Mutations in an antibody Fv modelled against a Peribacillus DUF4183 protein

The target was a DUF4183 domain-containing protein from Peribacillus: MPKRVVAYEFYAVANGCQRVFVEEDGITDIEKQVIPDPAKVSYMNLFINGVLQPHDNYTVEAGKLTLNTVDAPITGTPIILQTIII

The starting Fv, numbered sequentially along its heavy (H:) and light (L:) chains, was: VH: EVQLVESGGGLVQPGGSLRLSCAASEFNIDEYLMSWVRQAPGKGLEWVSVISFDGSIKYADSVKGRFTISRDSSKNTLYLQMNSLRAEDTAVYYCARIRLNGGFGYWGQGTLVTVSS VL: DIQMTQPPSPLFASVGDRVTITCRASQSISNFLAWYQQKPGKAPKLLIYKASNLRSGVPSRFSGSGSETEFTLTISSLQPDDFATYYCQQALSAEATFGQGTKVEIK

Co-folded model of the target and the binder:
Amino acid sequence: MPKRVVAYEFYAVANGCQRVFVEEDGITDIEKQVIPDPAKVSYMNLFINGVLQPHDNYTVEAGKLTLNTVDAPITGTPIILQTIII
Amino acid sequence: EVQLVESGGGLVQPGGSLRLSCAASEFNIDEYLMSWVRQAPGKGLEWVSVISFDGSIKYADSVKGRFTISRDSSKNTLYLQMNSLRAEDTAVYYCARIRLNGGFGYWGQGTLVTVSS
Amino acid sequence: DIQMTQPPSPLFASVGDRVTITCRASQSISNFLAWYQQKPGKAPKLLIYKASNLRSGVPSRFSGSGSETEFTLTISSLQPDDFATYYCQQALSAEATFGQGTKVEIK
Repeated sequence: MPKRVVAYEFYAVANGCQRVFVEEDGITDIEKQVIPDPAKVSYMNLFINGVLQPHDNYTVEAGKLTLNTVDAPITGTPIILQTIII
Repeated sequence: EVQLVESGGGLVQPGGSLRLSCAASEFNIDEYLMSWVRQAPGKGLEWVSVISFDGSIKYADSVKGRFTISRDSSKNTLYLQMNSLRAEDTAVYYCARIRLNGGFGYWGQGTLVTVSS
Repeated sequence: DIQMTQPPSPLFASVGDRVTITCRASQSISNFLAWYQQKPGKAPKLLIYKASNLRSGVPSRFSGSGSETEFTLTISSLQPDDFATYYCQQALSAEATFGQGTKVEIK
């Protein structure tokens, strides 16, 4: 039987200067943006400009996403953290 | 209530230096983007510099290499070190708090810097 | 660099008028546009963020609209307290840029 999958997304637009994002930074016009405790999800995918990031490139805590990249993403870049519960 | 209080402005000769301070209360400056914005007499607003809560920094081209933004988390205070001052740096300097994409929600009263012989 | 352009200043109006101030961005900024009111000798005051969200405590006669490159601040019925200079600001980039300001003066 196929397993039930639940996916959540945190979506922000980069300002060219910031590598740390909190839930308030998410686009709130659409729906509530949540950065879950990683211990409570099956796994996470981070996309920067549509490109899936290796796990070494970021750190997640409850309510906080930190990018470990050398530079902040350029202005206008979509940042999407997808979290999946199986 | 959130407050921002600038200090350190004054009269200085061209080529001189000043250090501006912005004391923040009722919030932690490490949790927001903090910015300096200036306004020359009779002119519009000009963004000067920003520091994000991860320590990343940007400067306006007109001040790069001369101005340095910094903060002291233990004093909850933002700084602007201004070196090699020029007449065109004459302005009221405001410190302001921002959140990603949200504009400048809180401003200090401003401190006047006059660069004149 | 994102350039913000406002119409020529001043804009003359009478109490009770509907006042419209426009702002144009040199490239798309989505809805990340803020409006400020400033009176002489005072710091700017944030009125509207993300193009259309009225800040708490700002009178409901103020409204904002627009997206991408063209934005409008509207004062539905101008009050004496509304004679001031109004600035738009793109909030997409951390390297903020402001329009040159539009001064609303008594006719």

All structures and binding effects described here were predicted computationally, and none is an experimental result.

The first variant combined H:L100→V and H:N101→F in CDR-H3, and predicted affinity decreased sharply. H:L100 had rested against target residues N15, F21 and D25, while H:N101 only grazed V13. The variant could not be placed reliably on the target, and either the shorter valine or the bulky phenylalanine may have been responsible. The starting design remained the baseline.

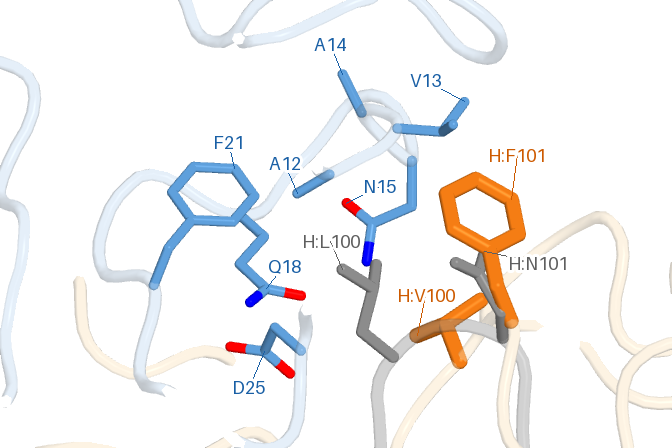
H:L100→V and H:N101→F near target V13, N15, F21 and D25, with old side chains gray, new ones orange and target residues blue. The close-ups each come from a single predicted structure, whose polar contacts are dashed; the text follows the consensus of the predictions, so the two can differ.

H:R99→Y, also in CDR-H3, was predicted to impair binding severely. The arginine had formed salt bridges with E24 and D25 in a helical stretch of the target. Tyrosine lacks both its charge and its flexibility, and no dependable binding mode emerged.

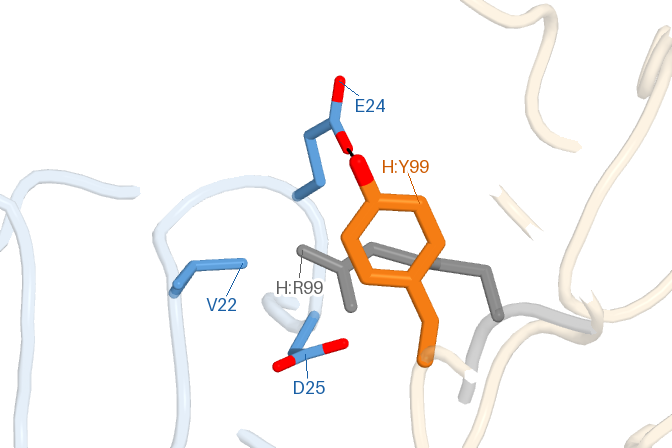
H:R99→Y with target V22, E24 and D25.

H:G105→F, late in CDR-H3, was expected to enhance affinity and became the baseline. Neither residue made a lasting target contact, so the effect was probably indirect, perhaps through loop shape. H:N101 gained a hydrogen bond to the target's V13 backbone, while H:K58 lost one to the G16 backbone and L:A94 lost contact with C17.

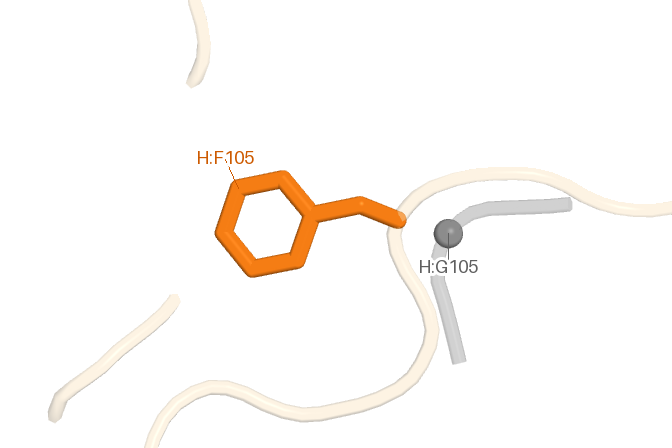
H:G105→F, with no target residue close enough to draw.

On this baseline, H:R99→Y again caused a large decrease in predicted affinity. The arginine had been paired with target E24 alone, and the tyrosine variant once more lacked a credible placement, suggesting that a rigid ring suited this acidic patch poorly.

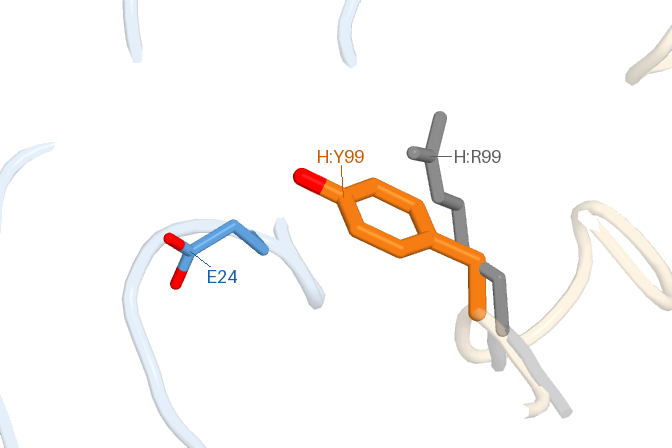
H:R99→Y with target E24.

H:D54→M in CDR-H2 left predicted affinity essentially unchanged and was not kept. The aspartate's salt bridge to target R19 disappeared, as did a hydrogen bond from H:S56 to R19. The methionine's backbone hydrogen-bonded to R19 instead, and the residue lay against V20, which may have compensated.

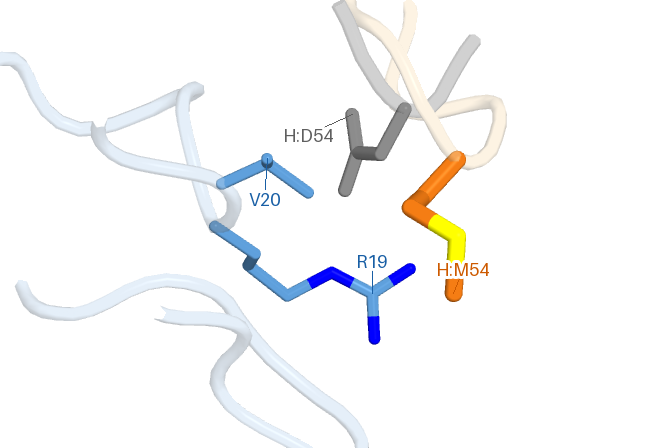
H:D54→M with target R19 and V20.

L:A94→T in CDR-L3 was expected to reduce affinity greatly. The alanine had sat against target N15, joined to it by a backbone-to-backbone hydrogen bond. With threonine the complex could not be modelled convincingly, possibly because so close an approach left no room for a branched side chain.

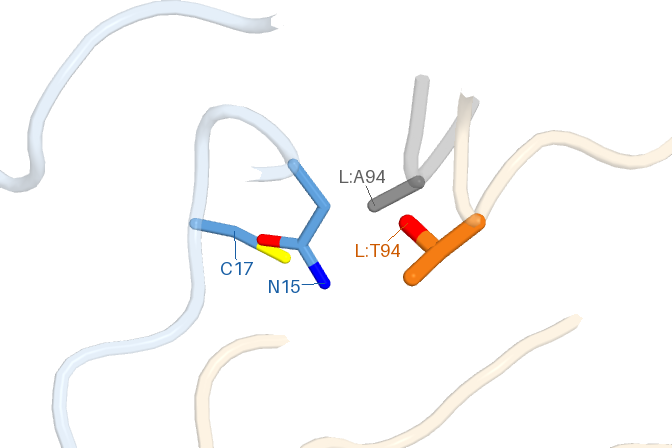
L:A94→T with target N15 and C17.

Pairing H:L33→T in CDR-H1 with H:K58→N in CDR-H2 decreased predicted affinity. Leucine had leaned on target Q18 and lysine on C17, but their shorter replacements scarcely reached these loop residues, and H:S56 lost its hydrogen bond to R19. A looser hold on the loop was a plausible cause, though the two mutations could not be separated.

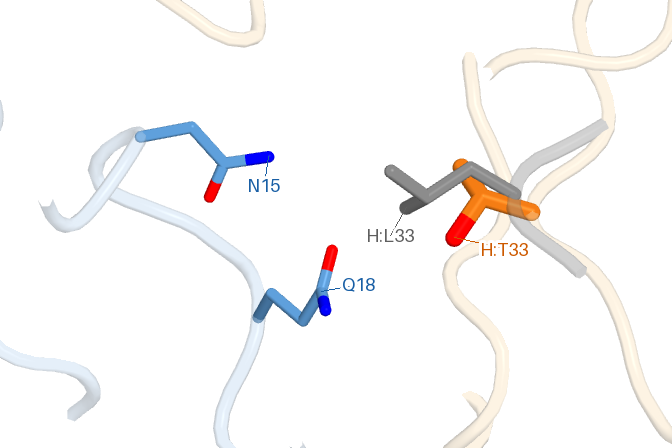
H:L33→T with target N15 and Q18.

H:Y32→D in CDR-H1 was predicted to impair binding. Neither side chain touched the target consistently, but neighbouring H:L33 lost contact with Q18. The tyrosine may have supported its own loop, or the new negative charge may have been unwelcome near target E24.

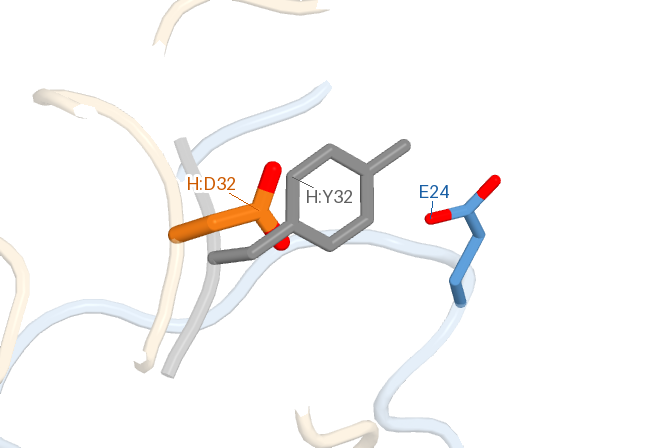
H:Y32→D with target E24.

With H:L100→F, predicted affinity decreased steeply, although the ring met the same target residues as leucine: N15, Q18, F21 and D25. Around it, H:L33 lost Q18, and the hydrogen bonds from H:S56 to R19 and H:N101 to V13 vanished. H:D54 gained a bond to the R19 backbone and L:A94 regained C17, but on balance the larger residue seemed to unsettle its neighbours.

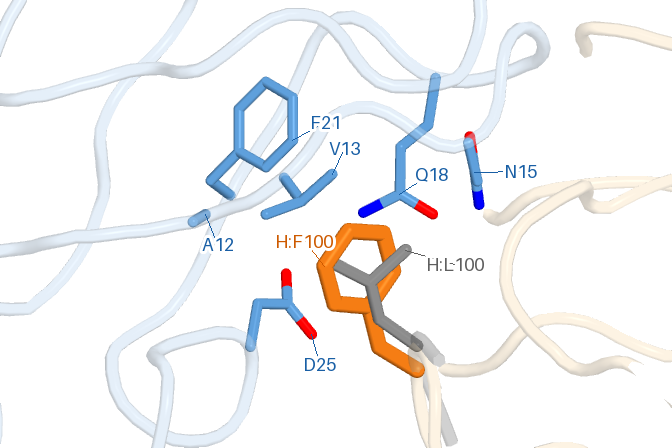
H:L100→F with target N15, Q18, F21 and D25.

H:F53→L in CDR-H2 was predicted to improve binding and was carried forward. Both side chains lay against V20 on a target strand, so an aliphatic residue apparently sufficed there. The contacts did not explain the gain, which came despite H:R99 losing its salt bridge to E24.

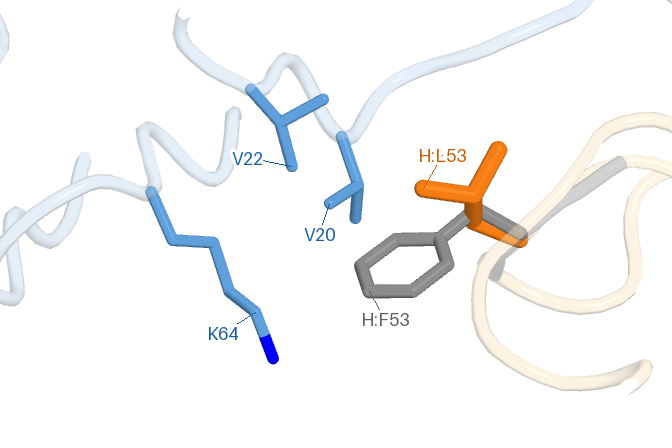
H:F53→L with target V20, V22 and K64.

Introduced alongside H:L53, H:L100→F was again expected to reduce affinity, though less drastically. The ring added target V13 to the leucine's contacts and L:A94 picked up C17, but H:N101 once more lost its hydrogen bond to the V13 backbone. The extra bulk probably disturbed the fit of CDR-H3.

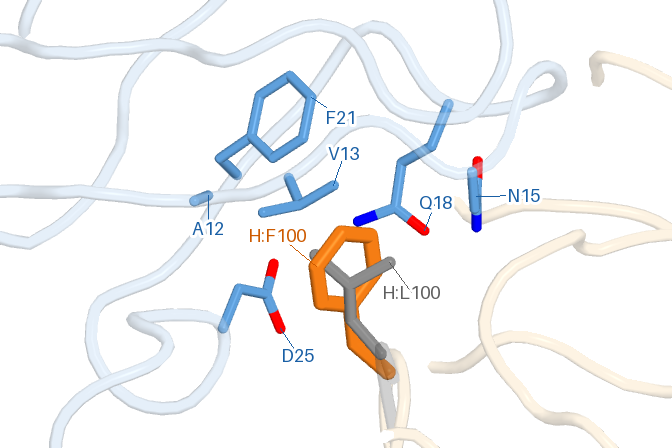
H:L100→F with target V13, N15, Q18, F21 and D25.

For H:L33→D, the decrease in predicted affinity was large. Aspartate failed to keep the leucine's contact with target Q18, and H:S52 also lost Q18, H:D54 came away from R19, and H:N101 lost its bond to V13. A carboxylate is costly to shield from water without a partner, which may have destabilised this region.

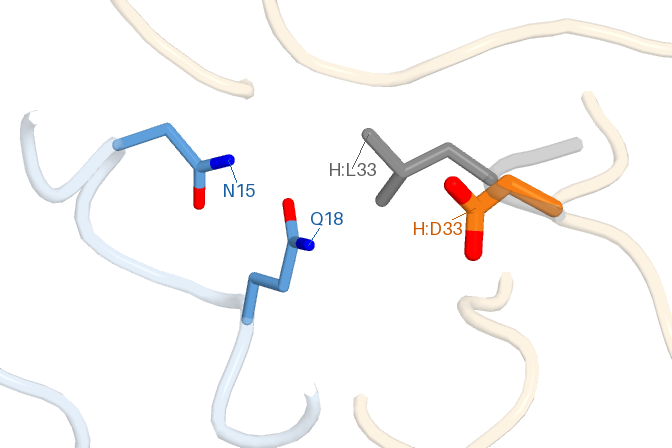
H:L33→D with target N15 and Q18.

Together, H:V50→Y and H:S52→N in CDR-H2 were predicted to impair binding greatly. Valine had just brushed target C17 and serine had sat against Q18, whereas the variant found no trustworthy position. Both replacements were larger, so crowding was plausible, but neither could be blamed individually.

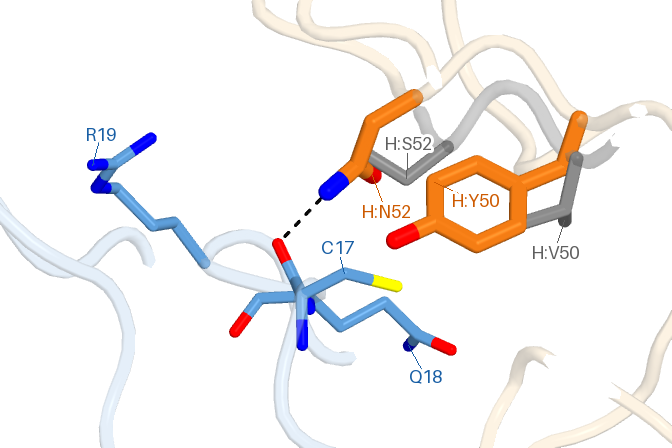
H:V50→Y and H:S52→N with target C17, Q18 and R19.

H:V50→L had no appreciable effect on predicted affinity, and the baseline kept valine. Leucine turned a marginal contact with target C17 into a full one, so there seemed to be room for a slightly longer side chain but little benefit in filling it.

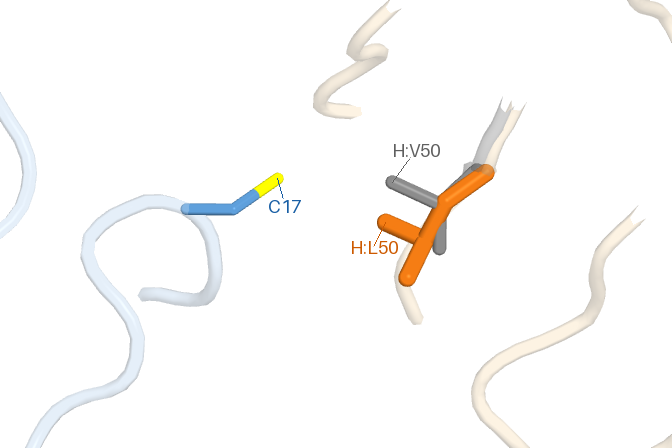
H:V50→L with target C17.

Combining H:L33→N with L:S30→Q in CDR-L1 increased predicted affinity, and both entered the baseline. Asparagine replaced the leucine's nonpolar contact with a hydrogen bond to target Q18, while glutamine skimmed V13 and G76, where serine had made no stable contact. H:L53 gained Q18 as H:L100 lost it, and R19 lost both its salt bridge with H:D54 and its hydrogen bond with H:S56. Unlike aspartate, a neutral amide can donate as well as accept hydrogen bonds, which may have suited Q18, but the gain belonged to the pair.

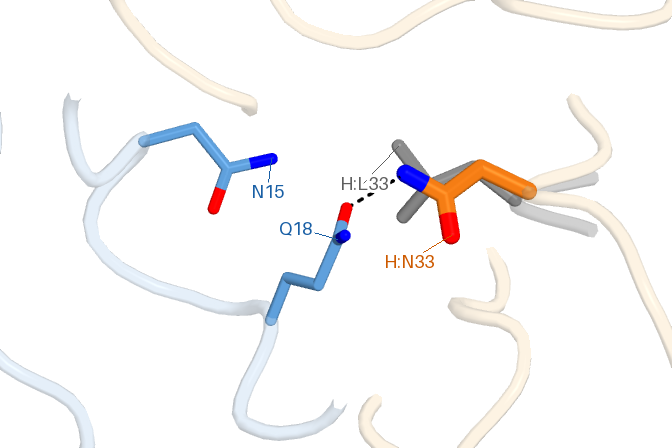
H:L33→N with target N15 and Q18.

H:S52→I was expected to reduce affinity substantially. Serine had only light contact with target C17 and Q18, and isoleucine pressed against both. H:L100 recovered Q18, but H:N33 lost its hydrogen bond to it, H:L53 lost contact with it, and H:D54 left R19. The branched side chain probably wedged the target loop away from these partners.

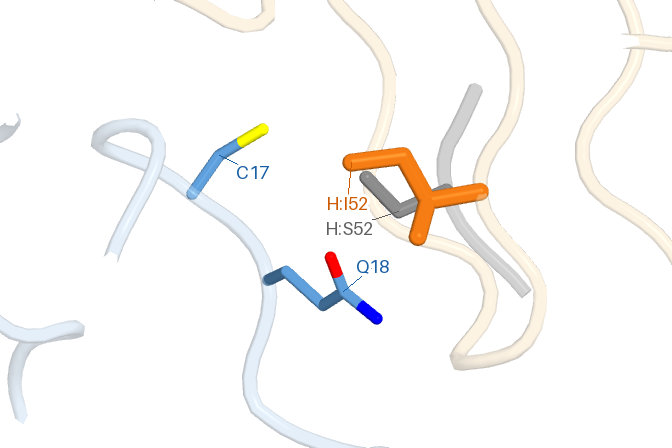
H:S52→I with target C17 and Q18.

H:I98→S in CDR-H3 was predicted to improve binding and was retained. Neither residue engaged the target persistently, yet H:D54 gained a hydrogen bond to the V20 backbone, H:L100 regained Q18 and L:A94 regained C17, while H:L53 lost V20. The smaller side chain may have let the binder's loops settle differently.

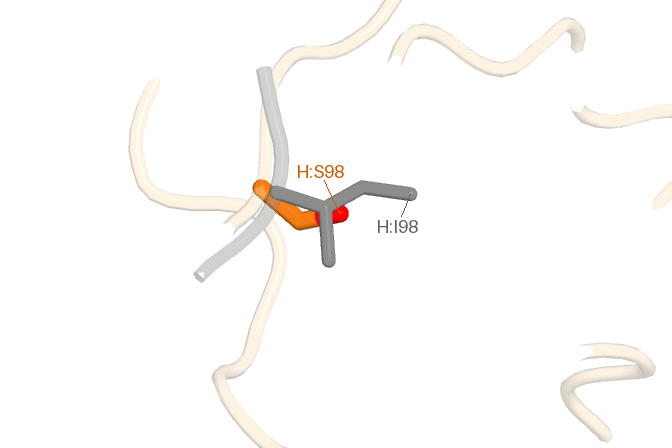
H:I98→S, with no target residue close enough to draw.

This baseline was the best design overall, carrying H:L33→N, H:F53→L, H:I98→S, H:G105→F and L:S30→Q. Its interface was modelled with confidence, and its predicted affinity was far higher than at the start.

The final sequence was: VH: EVQLVESGGGLVQPGGSLRLSCAASEFNIDEYNMSWVRQAPGKGLEWVSVISLDGSIKYADSVKGRFTISRDSSKNTLYLQMNSLRAEDTAVYYCARSRLNGGFFYWGQGTLVTVSS VL: DIQMTQPPSPLFASVGDRVTITCRASQSIQNFLAWYQQKPGKAPKLLIYKASNLRSGVPSRFSGSGSETEFTLTISSLQPDDFATYYCQQALSAEATFGQGTKVEIK

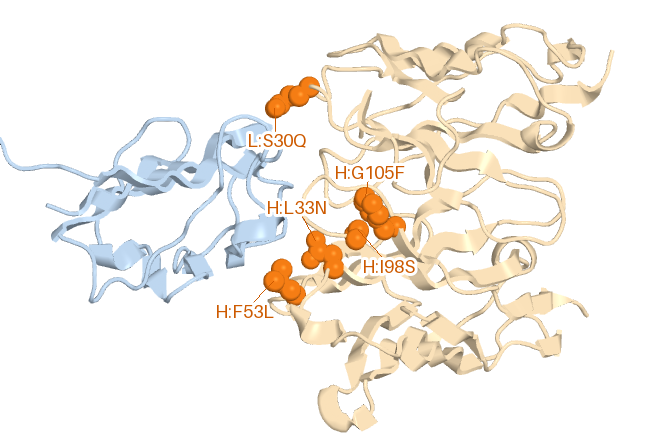
The whole final complex, with the target pale blue, the binder pale orange and side chains that differ from the start as orange spheres.

The predictions favored a binder fitted closely around the target's N15–R19 loop and the adjoining strands. Leucine was preferred to phenylalanine both at H:100, against N15, Q18, F21 and D25, and at H:53, beside Q18. Small residues were favored at L:94, where alanine bonded backbone to backbone with N15, and at H:52, where serine left room for the loop. H:N33 offered Q18 a neutral hydrogen-bonding partner, although it was only tested together with L:Q30. Arginine was strongly preferred to tyrosine at H:99 beside E24, even though its salt bridge did not persist.

H:D54 bonded to the backbone of R19 and V20, but its charge appeared dispensable. H:S56 and H:K58 covered C17, while L:F32 against V13 and L:L92 against T75 completed the interface and were never varied. Away from direct contact, the predictions favored serine at H:98 and phenylalanine at H:105. They argued against aspartate at H:32 or H:33, aromatic rings at H:99 or H:100, and branched side chains at H:52 or L:94.